Side-chain changes in a minibinder against effector TSP1

The surface of the fungal effector TSP1 covered by this binder is a stretch of β-strands and adjoining loops, rich in aromatic side chains, together with a largely hydrophobic segment near the N-terminus. The binder is a three-helix protein of 73 residues. Every structure and every effect on binding described here comes from computation, not experiment.

Target sequence: MQITKTLVATLFAASTAFAAPTPADKSMMAAVPEWTITNLKRVCNAGNTSCTWTFGVDTHLATATSCTYVVKANANASQASGGPVTCGPYTITSSWSGQFGPNNGFTTFAVTDFSKKLIVWPAYTDVQVQAGKVVSPNQSYAPANLP

Starting binder sequence: QSFKEKAEEALDEIKELGEQIKDENDKEVIRLEDAFRFLTNLYKIAETEKSFEKVLKFLKILKKEVKNYLKKQ

The predicted pose of the binder on its target:
């Protein structure tokens, strides 16, 4: 099957996030364990033209997948969108947002397993990843079903 | 009412407002959904009164943005 960059972006963006369960909603349970994003960090070069994210994806049902995900831009790569990048069974994209004002920037990933039709949206603040520190504790996310 | 409880209520309110969105493929809607997912995760990992207060502050901003979008659609 041939998947274009536009189709992949649309699948990652076409979401019913407002319909998805929140942490307070106990009426729905995921069919599979939460996915844990392990040892996430971001290291940008001095010019901020390349930021490398490293992390593991642990579904708790198989050996964890180690991922290296690079975002490049002419300037401010730490605030640039990235992907798609393939990492094992996953397709990964990201976007940065500054919508909550200065010093409150955050990056949202889409980590998709198309063969299982499952997706998670890990998200991290600029503060969490500043100076290349490893995010601790690890963060986990209930996967959603793709249509 | 604690900041945690207020944040839970805000999450539920934004979820209900989001049900009124007609064009889920609109680029602005996708941006709002990303923010909602981020704040849901931030709520999940919050452990202190101060962190829940920060989450609530951002949820109020997002709620206003969702209401503004609905007014224009």
């Amino acid at each position: 099957m041939q998947i274009t960059k536009t189709l992949v972006a649309t699948l990652f963006a076409a979401s019913t996030a407002f319909a998805a369960p929140t942490p307070a909603d106990k009426s729905m349970m995921a069919a599979v364990p939460e996915w844990t994003i392990t040892n996430l960090k971001r290291v940008c070069n001095a010019g901020n033209t390349s930021c490398t994210w490293t992390f593991g994806v642990d579904t708790h049902l198989a050996t964890a997948t180690s991922c290296t995900y690079v975002v490049k831009a002419n300037a401010n790569a730490s605030q640039a969108s990235g992907g798609p990048v393939t990492c094992g069974p996953y397709t990964i994209t990201s976007s940065w947002s500054g919508q909550f004002g200065p010093n409150n920037g955050f990056t949202t990933f889409a980590v998709t397993d198309f063969s299982k039709k499952l997706i998670v949206w890990p998200a991290y603040t600029d503060v969490q990843v500043q100076a290349g520190k490893v995010v601790s504790p690890n963060q986990s996310y209930a996967p959603a079903n793709l249509p | 009412q604690s900041f945690k409880e207020k944040a839970e209520e805000a999450l539920d309110e934004i979820k209900e407002l989001g049900e009124q969105i007609k064009d889920e493929n609109d680029k602005e809607v996708i941006r709002l959904e990303d923010a909602f997912r981020f704040l849901t995760n931030l709520y999940k990992i919050a452990e202190t009164e101060k962190s829940f207060e920060k989450v609530l502050k951002f949820l109020k901003i997002l709620k206003k943005e969702v209401k503004n979008y609905l007014k224009k659609q």

At the start, binder helix 2 lies across target F100, F106, W121 and Y141. Helix 1 meets target F18, and helix 3 meets the target loop carrying Q99, F100 and N104. Each variant is made from, and compared with, the best design so far, called the reference. Mutations are always in the binder, and target residues are marked as such.

1. G18F puts an aromatic ring in helix 1, where the glycine only grazes target F18. The variant ranks about level with the starting design, which remains the reference. The new ring finds no lasting partner, the binder shifts, and its I14 and I21 lose contact with target F18. The added hydrophobic surface appears to go unused.

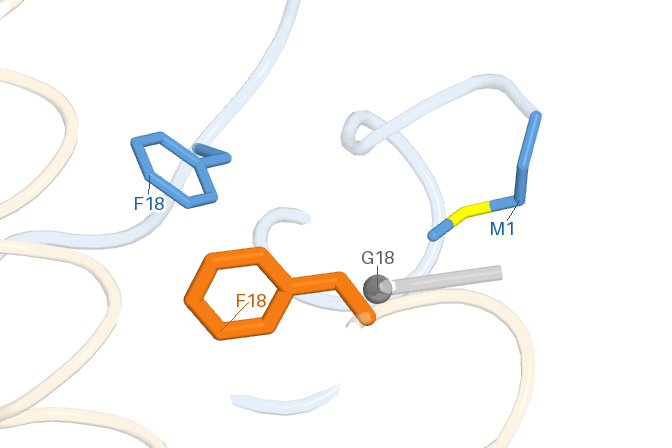
G18F near target M1 and F18, with the old residue in gray, the new side chain in orange and target residues in blue. Dashes in these pictures mark polar contacts in a single prediction; only those that persist from model to model count as bonds in the text.

2. E33A removes a helix 2 glutamate that rests against target A17 and F18. The mutation is predicted to be neutral and is not kept. In a shifted pose, binder A33 and F36 meet target F12, R31 lies against target Q99, and D34 against target T108. Binder I14, I21 and F36 all leave target F18, so gains and losses may cancel.

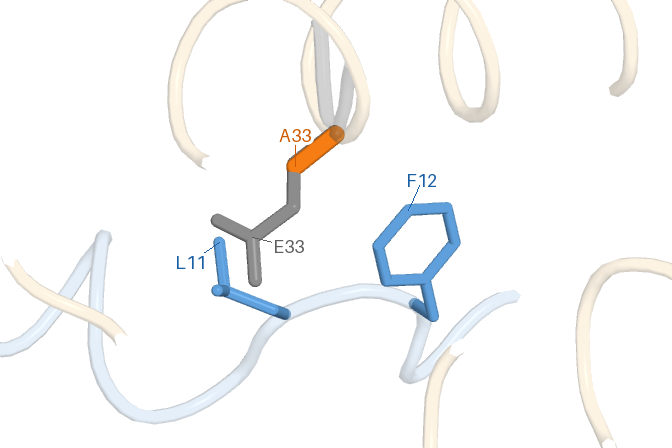
E33A beside target L11 and F12, with the old binder superimposed on the new pose.

3. A35E in helix 2 and I61A in helix 3 change two residues that both touch target F100. Predicted affinity falls sharply, and the reference stands. The variant cannot be placed reliably on the target. A charge next to the ring and the loss of a branched hydrocarbon could each spoil this nonpolar contact, but their effects cannot be separated.

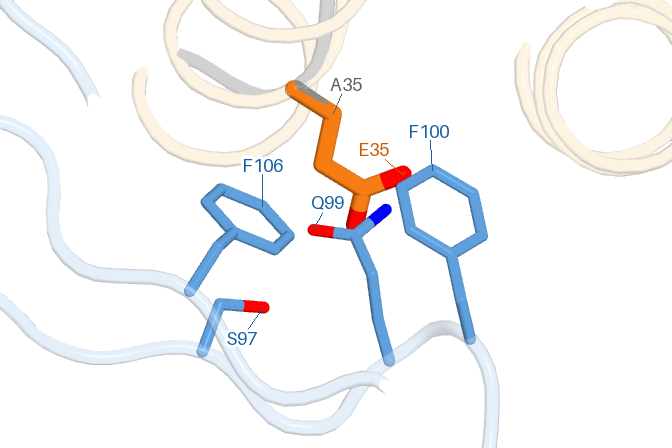
A35E superimposed on the reference pose, near target S97, Q99, F100 and F106.

4. D34L and L42Q both alter helix 2, where the aspartate brushes target S95, F106 and T108 and the leucine has no consistent partner. This variant ranks much higher and becomes the reference. L34 lies against target F12 and T108, while Q42 just reaches target T125 and Q128. The gain could reflect new hydrophobic packing at position 34, an amide better suited to the polar neighbors of position 42, or both.

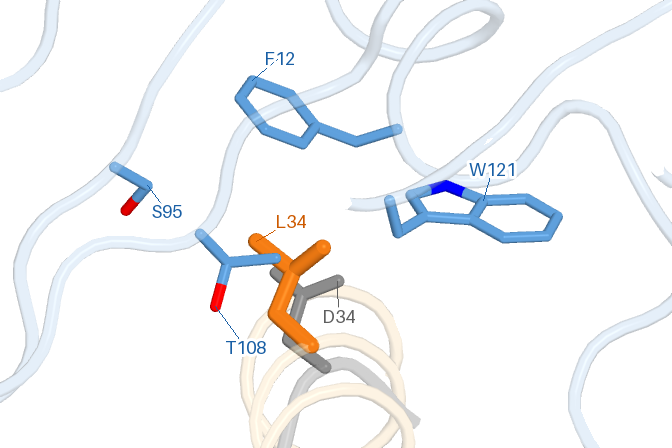
D34L among target F12, S95, T108 and W121.

5. F58K replaces a helix 3 ring that contacts target F100 and N104. Predicted affinity is essentially unchanged, so F58 stays. The lysine touches the same two residues, and its long methylene chain can probably stand in for the ring.

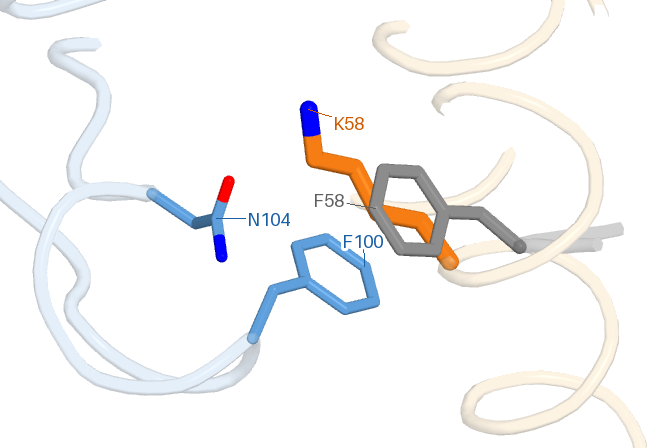
F58K beside target F100 and N104.

6. K15R, I30W and F36I all face the target's N-terminal segment. In the reference, K15 touches target F18, A19 and A20, I30 touches target A9 and F12, and F36 touches target F18. The combination is predicted to be deleterious and is dropped. R15 keeps only target F18, W30 meets target A9 and A13, and I36 meets target A17 and F18. The loss of ring-to-ring packing at position 36 may contribute, as may the contacts surrendered at the other two positions.

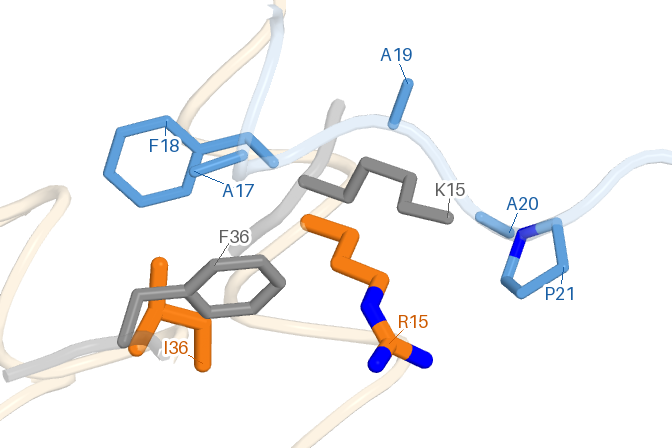
K15R and F36I along target A17, F18, A19, A20 and P21.

7. I21F, in the loop after helix 1, is paired with F36V; both original residues lie against target F18. The variant ranks lower, and neither mutation is kept. V36 still reaches target F18, whereas F21 leaves it and only skims target F12. This variant and the previous one both put a β-branched residue at position 36, which tends to suit a helix poorly, but neither isolates that change.

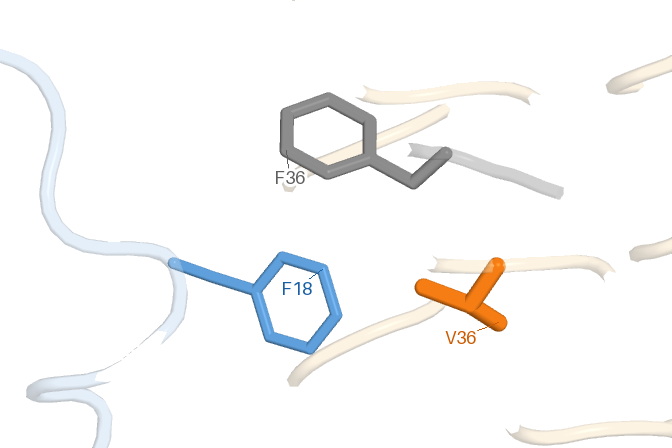
F36V next to target F18.

8. R37H changes a helix 2 arginine that hydrogen-bonds to target S15 and leans on target W121. Predicted affinity rises, and the variant becomes the reference. H37 gives up the hydrogen bond, keeps target W121 and gains target A17. A compact, mostly uncharged ring probably fits between these nonpolar groups better than a long, charged chain.

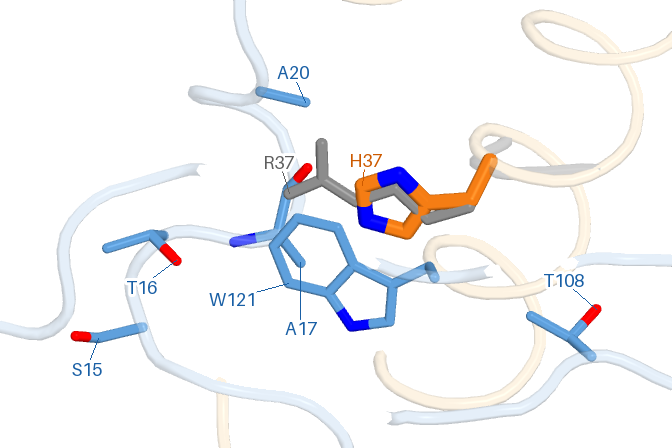
R37H with target S15, A17, W121 and their neighbors.

9. I14V trims one carbon from a helix 1 residue in marginal contact with target F18. The ranking hardly moves, and I14 is retained. The valine settles against target F18, but this peripheral contact seems to add little.

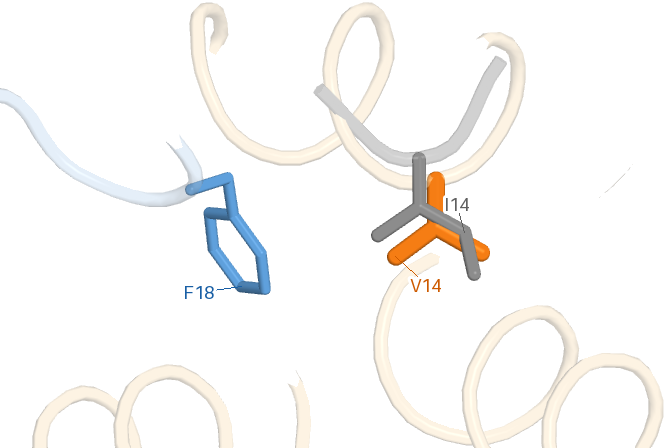
I14V beside target F18.

10. H37V and L39A shrink two helix 2 residues, the histidine touching target A17 and W121 and the leucine touching target F100. Together they are predicted to be strongly deleterious, and both are discarded. No dependable binding pose emerges. Packing against two of the target's aromatic rings is probably weakened at once, though either mutation might account for most of the loss.

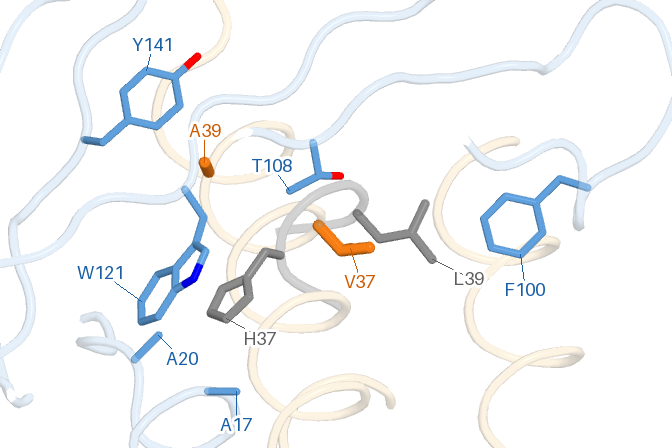
H37V and L39A superimposed on the reference pose, with target residues including A17, F100 and W121.

11. F38N substitutes a small amide for the helix 2 ring that contacts target F100, F106, A123 and T125. Predicted affinity falls steeply, so F38 stays. The model no longer finds a well-defined position for the binder. Asparagine presumably cannot fill this mostly hydrophobic site, and burying its polar group would be costly. Because the mutation is made alone, it identifies F38 as a likely anchor.

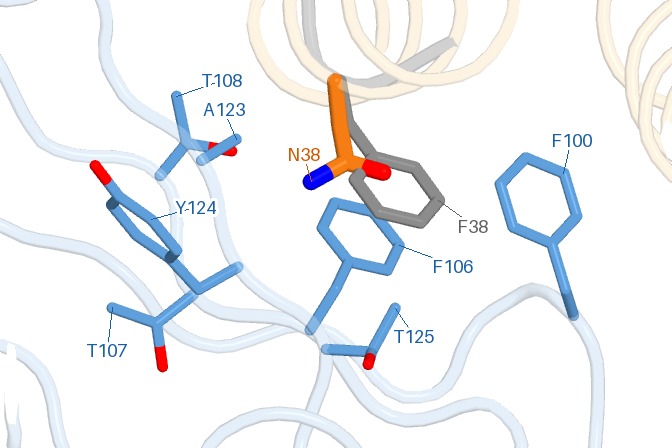
F38N superimposed on the reference pose, among target F100, F106, A123, T125 and nearby residues.

12. E33P, A35N and N41Y are combined in helix 2. E33 touches target A17 and F18, A35 touches target F100, and N41 lies against target Y141 while hydrogen-bonding to the backbone of target W121. The variant ranks far lower and is set aside. Its placement is uncertain, and each mutation offers a possible cause: proline can distort the helix, asparagine brings a larger polar group up to target F100, and tyrosine may be too bulky.

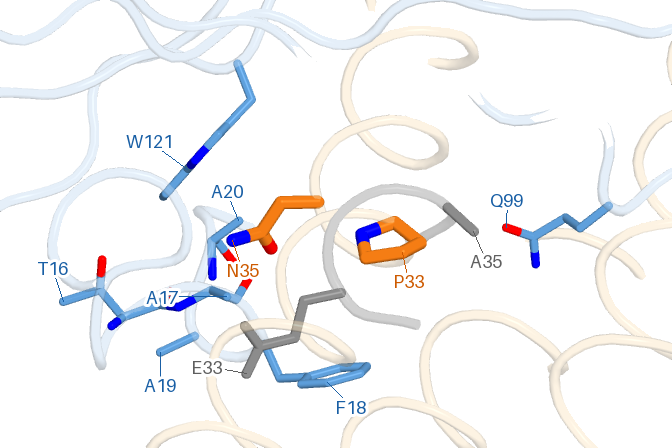
E33P and A35N superimposed on the reference pose, with target residues including A17, F18, Q99 and W121.

13. L34A shortens the leucine that rests on target F12 and T108. This change is predicted to be neutral, and the reference keeps L34. A34 still touches target T108 and forms a backbone hydrogen bond with it. Elsewhere, binder E33 gains target A13 and binder K15 loses target F18. The leucine's bulk thus seems dispensable, perhaps because the backbone contact compensates.

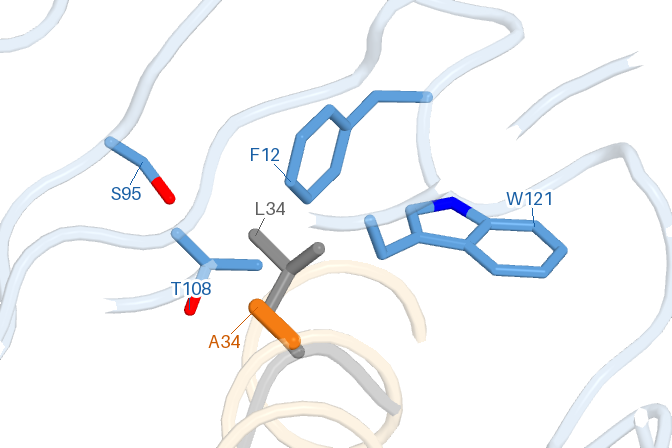
L34A with target F12, S95, T108 and W121.

14. N41Y alone replaces the asparagine that bonds to the backbone of target W121 and touches target Y141. There is a large fall in predicted affinity, and the reference is unchanged. The binder adopts a different pose, in which Y41 has no stable contact with the target. The original site probably lacks room for the ring. This mutation could be enough to explain variant 12, although that does not show the other two mutations there to be harmless.

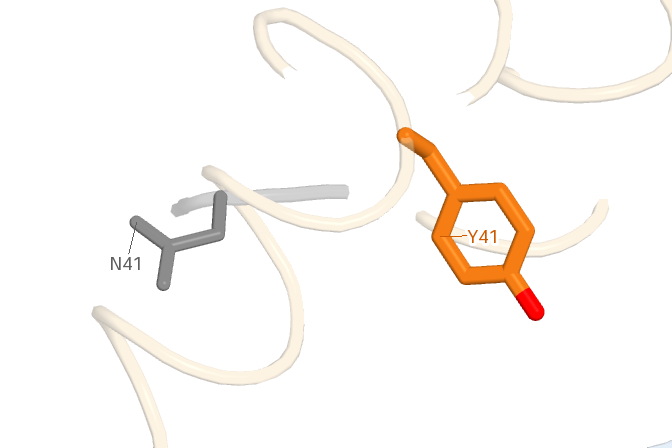
N41Y with the old binder superimposed on the new pose and no target residue near enough to show.

15. I21Q makes polar a loop residue that lies against target F18. The variant ranks alongside the reference and is not adopted. Q21 loses regular contact with the target, but binder K22 now meets target F18, which may offset the loss.

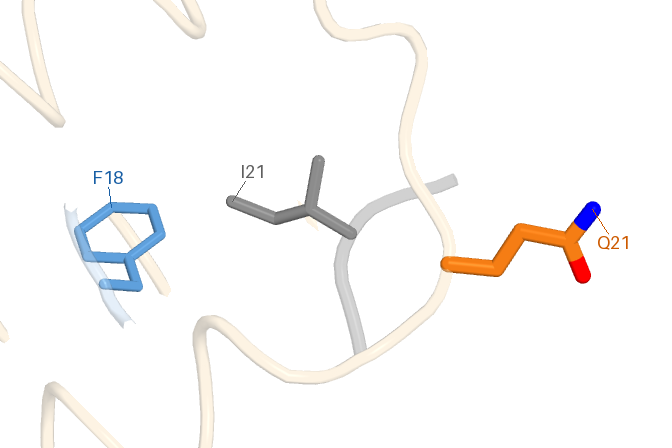
I21Q near target F18.

16. L34D, F36Y and N41S alter three helix 2 contacts: L34 with target F12 and T108, F36 with target F18, and N41 with target Y141 and the backbone of target W121. The set is predicted to be beneficial and gives a new reference. The binder shifts, and the restored D34 touches target T108 and makes a backbone hydrogen bond to it. Y36 has no persistent partner, S41 only brushes target A123 and Y141, and binder K15 leaves target F18. These sparser contacts do not explain the gain, and no one mutation can take the credit. The hydrogen bond of N41 is apparently expendable here, which supports bulk as the problem with N41Y.

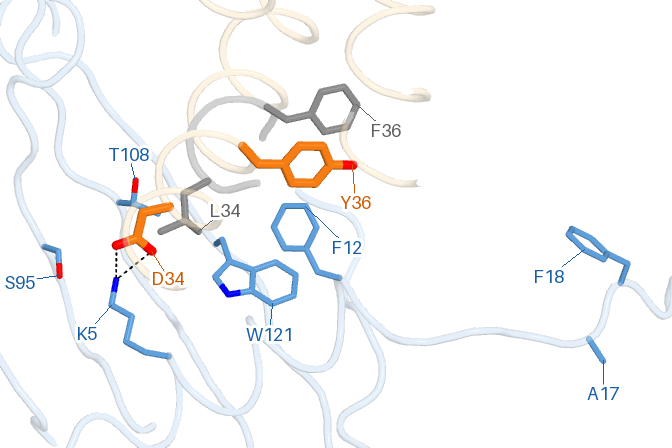
L34D and F36Y with target residues including F12, F18, T108 and W121.

17. I14Q, R31K and Q42I are made together. I14 now has no regular target contact, R31 both lies against and hydrogen-bonds to target Q99, and Q42 lightly touches target T125 and Q128. The variant ranks much lower, leaving the reference in place. No trustworthy pose is available to interpret. Lysine may fail to reproduce the arginine's hydrogen bonding, isoleucine may suit the polar surroundings of position 42 poorly, and glutamine at position 14 could disturb the binder's own packing.

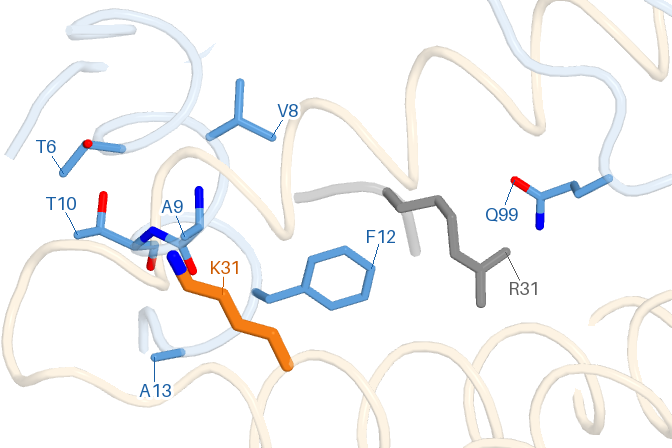
R31K superimposed on the reference pose, with target residues including A9, F12, A13 and Q99.

The best design is variant 16, which ranks far higher than the start and has a confidently predicted interface. It differs from the starting binder by F36Y, R37H, N41S and L42Q, position 34 having returned to aspartate.

Final binder sequence: QSFKEKAEEALDEIKELGEQIKDENDKEVIRLEDAYHFLTSQYKIAETEKSFEKVLKFLKILKKEVKNYLKKQ

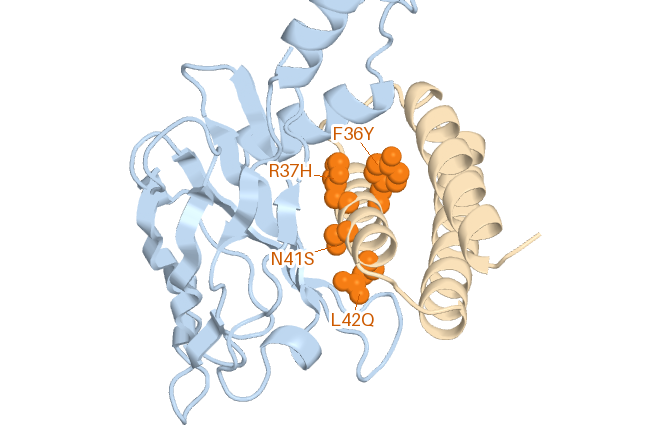
The final complex, with the target in pale blue, the binder in pale orange and the side chains that differ from the start as orange spheres.

The predictions favor a binder whose second helix carries most of the interface. Its center is a large hydrophobic ring at position 38, set against target F100, F106, A123 and T125. Binder A35, L39, F58 and I61 also gather around target F100. A small residue at 35 and substantial aliphatic ones at 39 and 61 appear preferable, although that evidence comes from combined mutations, while position 58 accepts lysine as well as phenylalanine. Beside target W121, histidine is favored over arginine at position 37. Position 41 appears to need a small side chain such as serine or asparagine, and glutamine at 42 is consistently associated with the higher-ranking designs, though never tested alone.

Polar contacts border this center in the final model. Binder R31 and E65 hydrogen-bond to target Q99, binder K54 bonds to target N104, and binder K44 forms a salt bridge with target E34 and a hydrogen bond to the backbone of target S140. Their individual worth is untested, as is that of the contact between binder I45 and target Q139. Position 34, next to target T108, accommodates quite different side chains, and single mutations facing target F18 make little predicted difference. The clearest things to avoid are a small polar residue at 38 and a bulky ring at 41. With less certainty, the predictions also disfavor β-branched residues at 36, larger polar residues at 35, and shortening the aliphatic side chains that enclose target F100.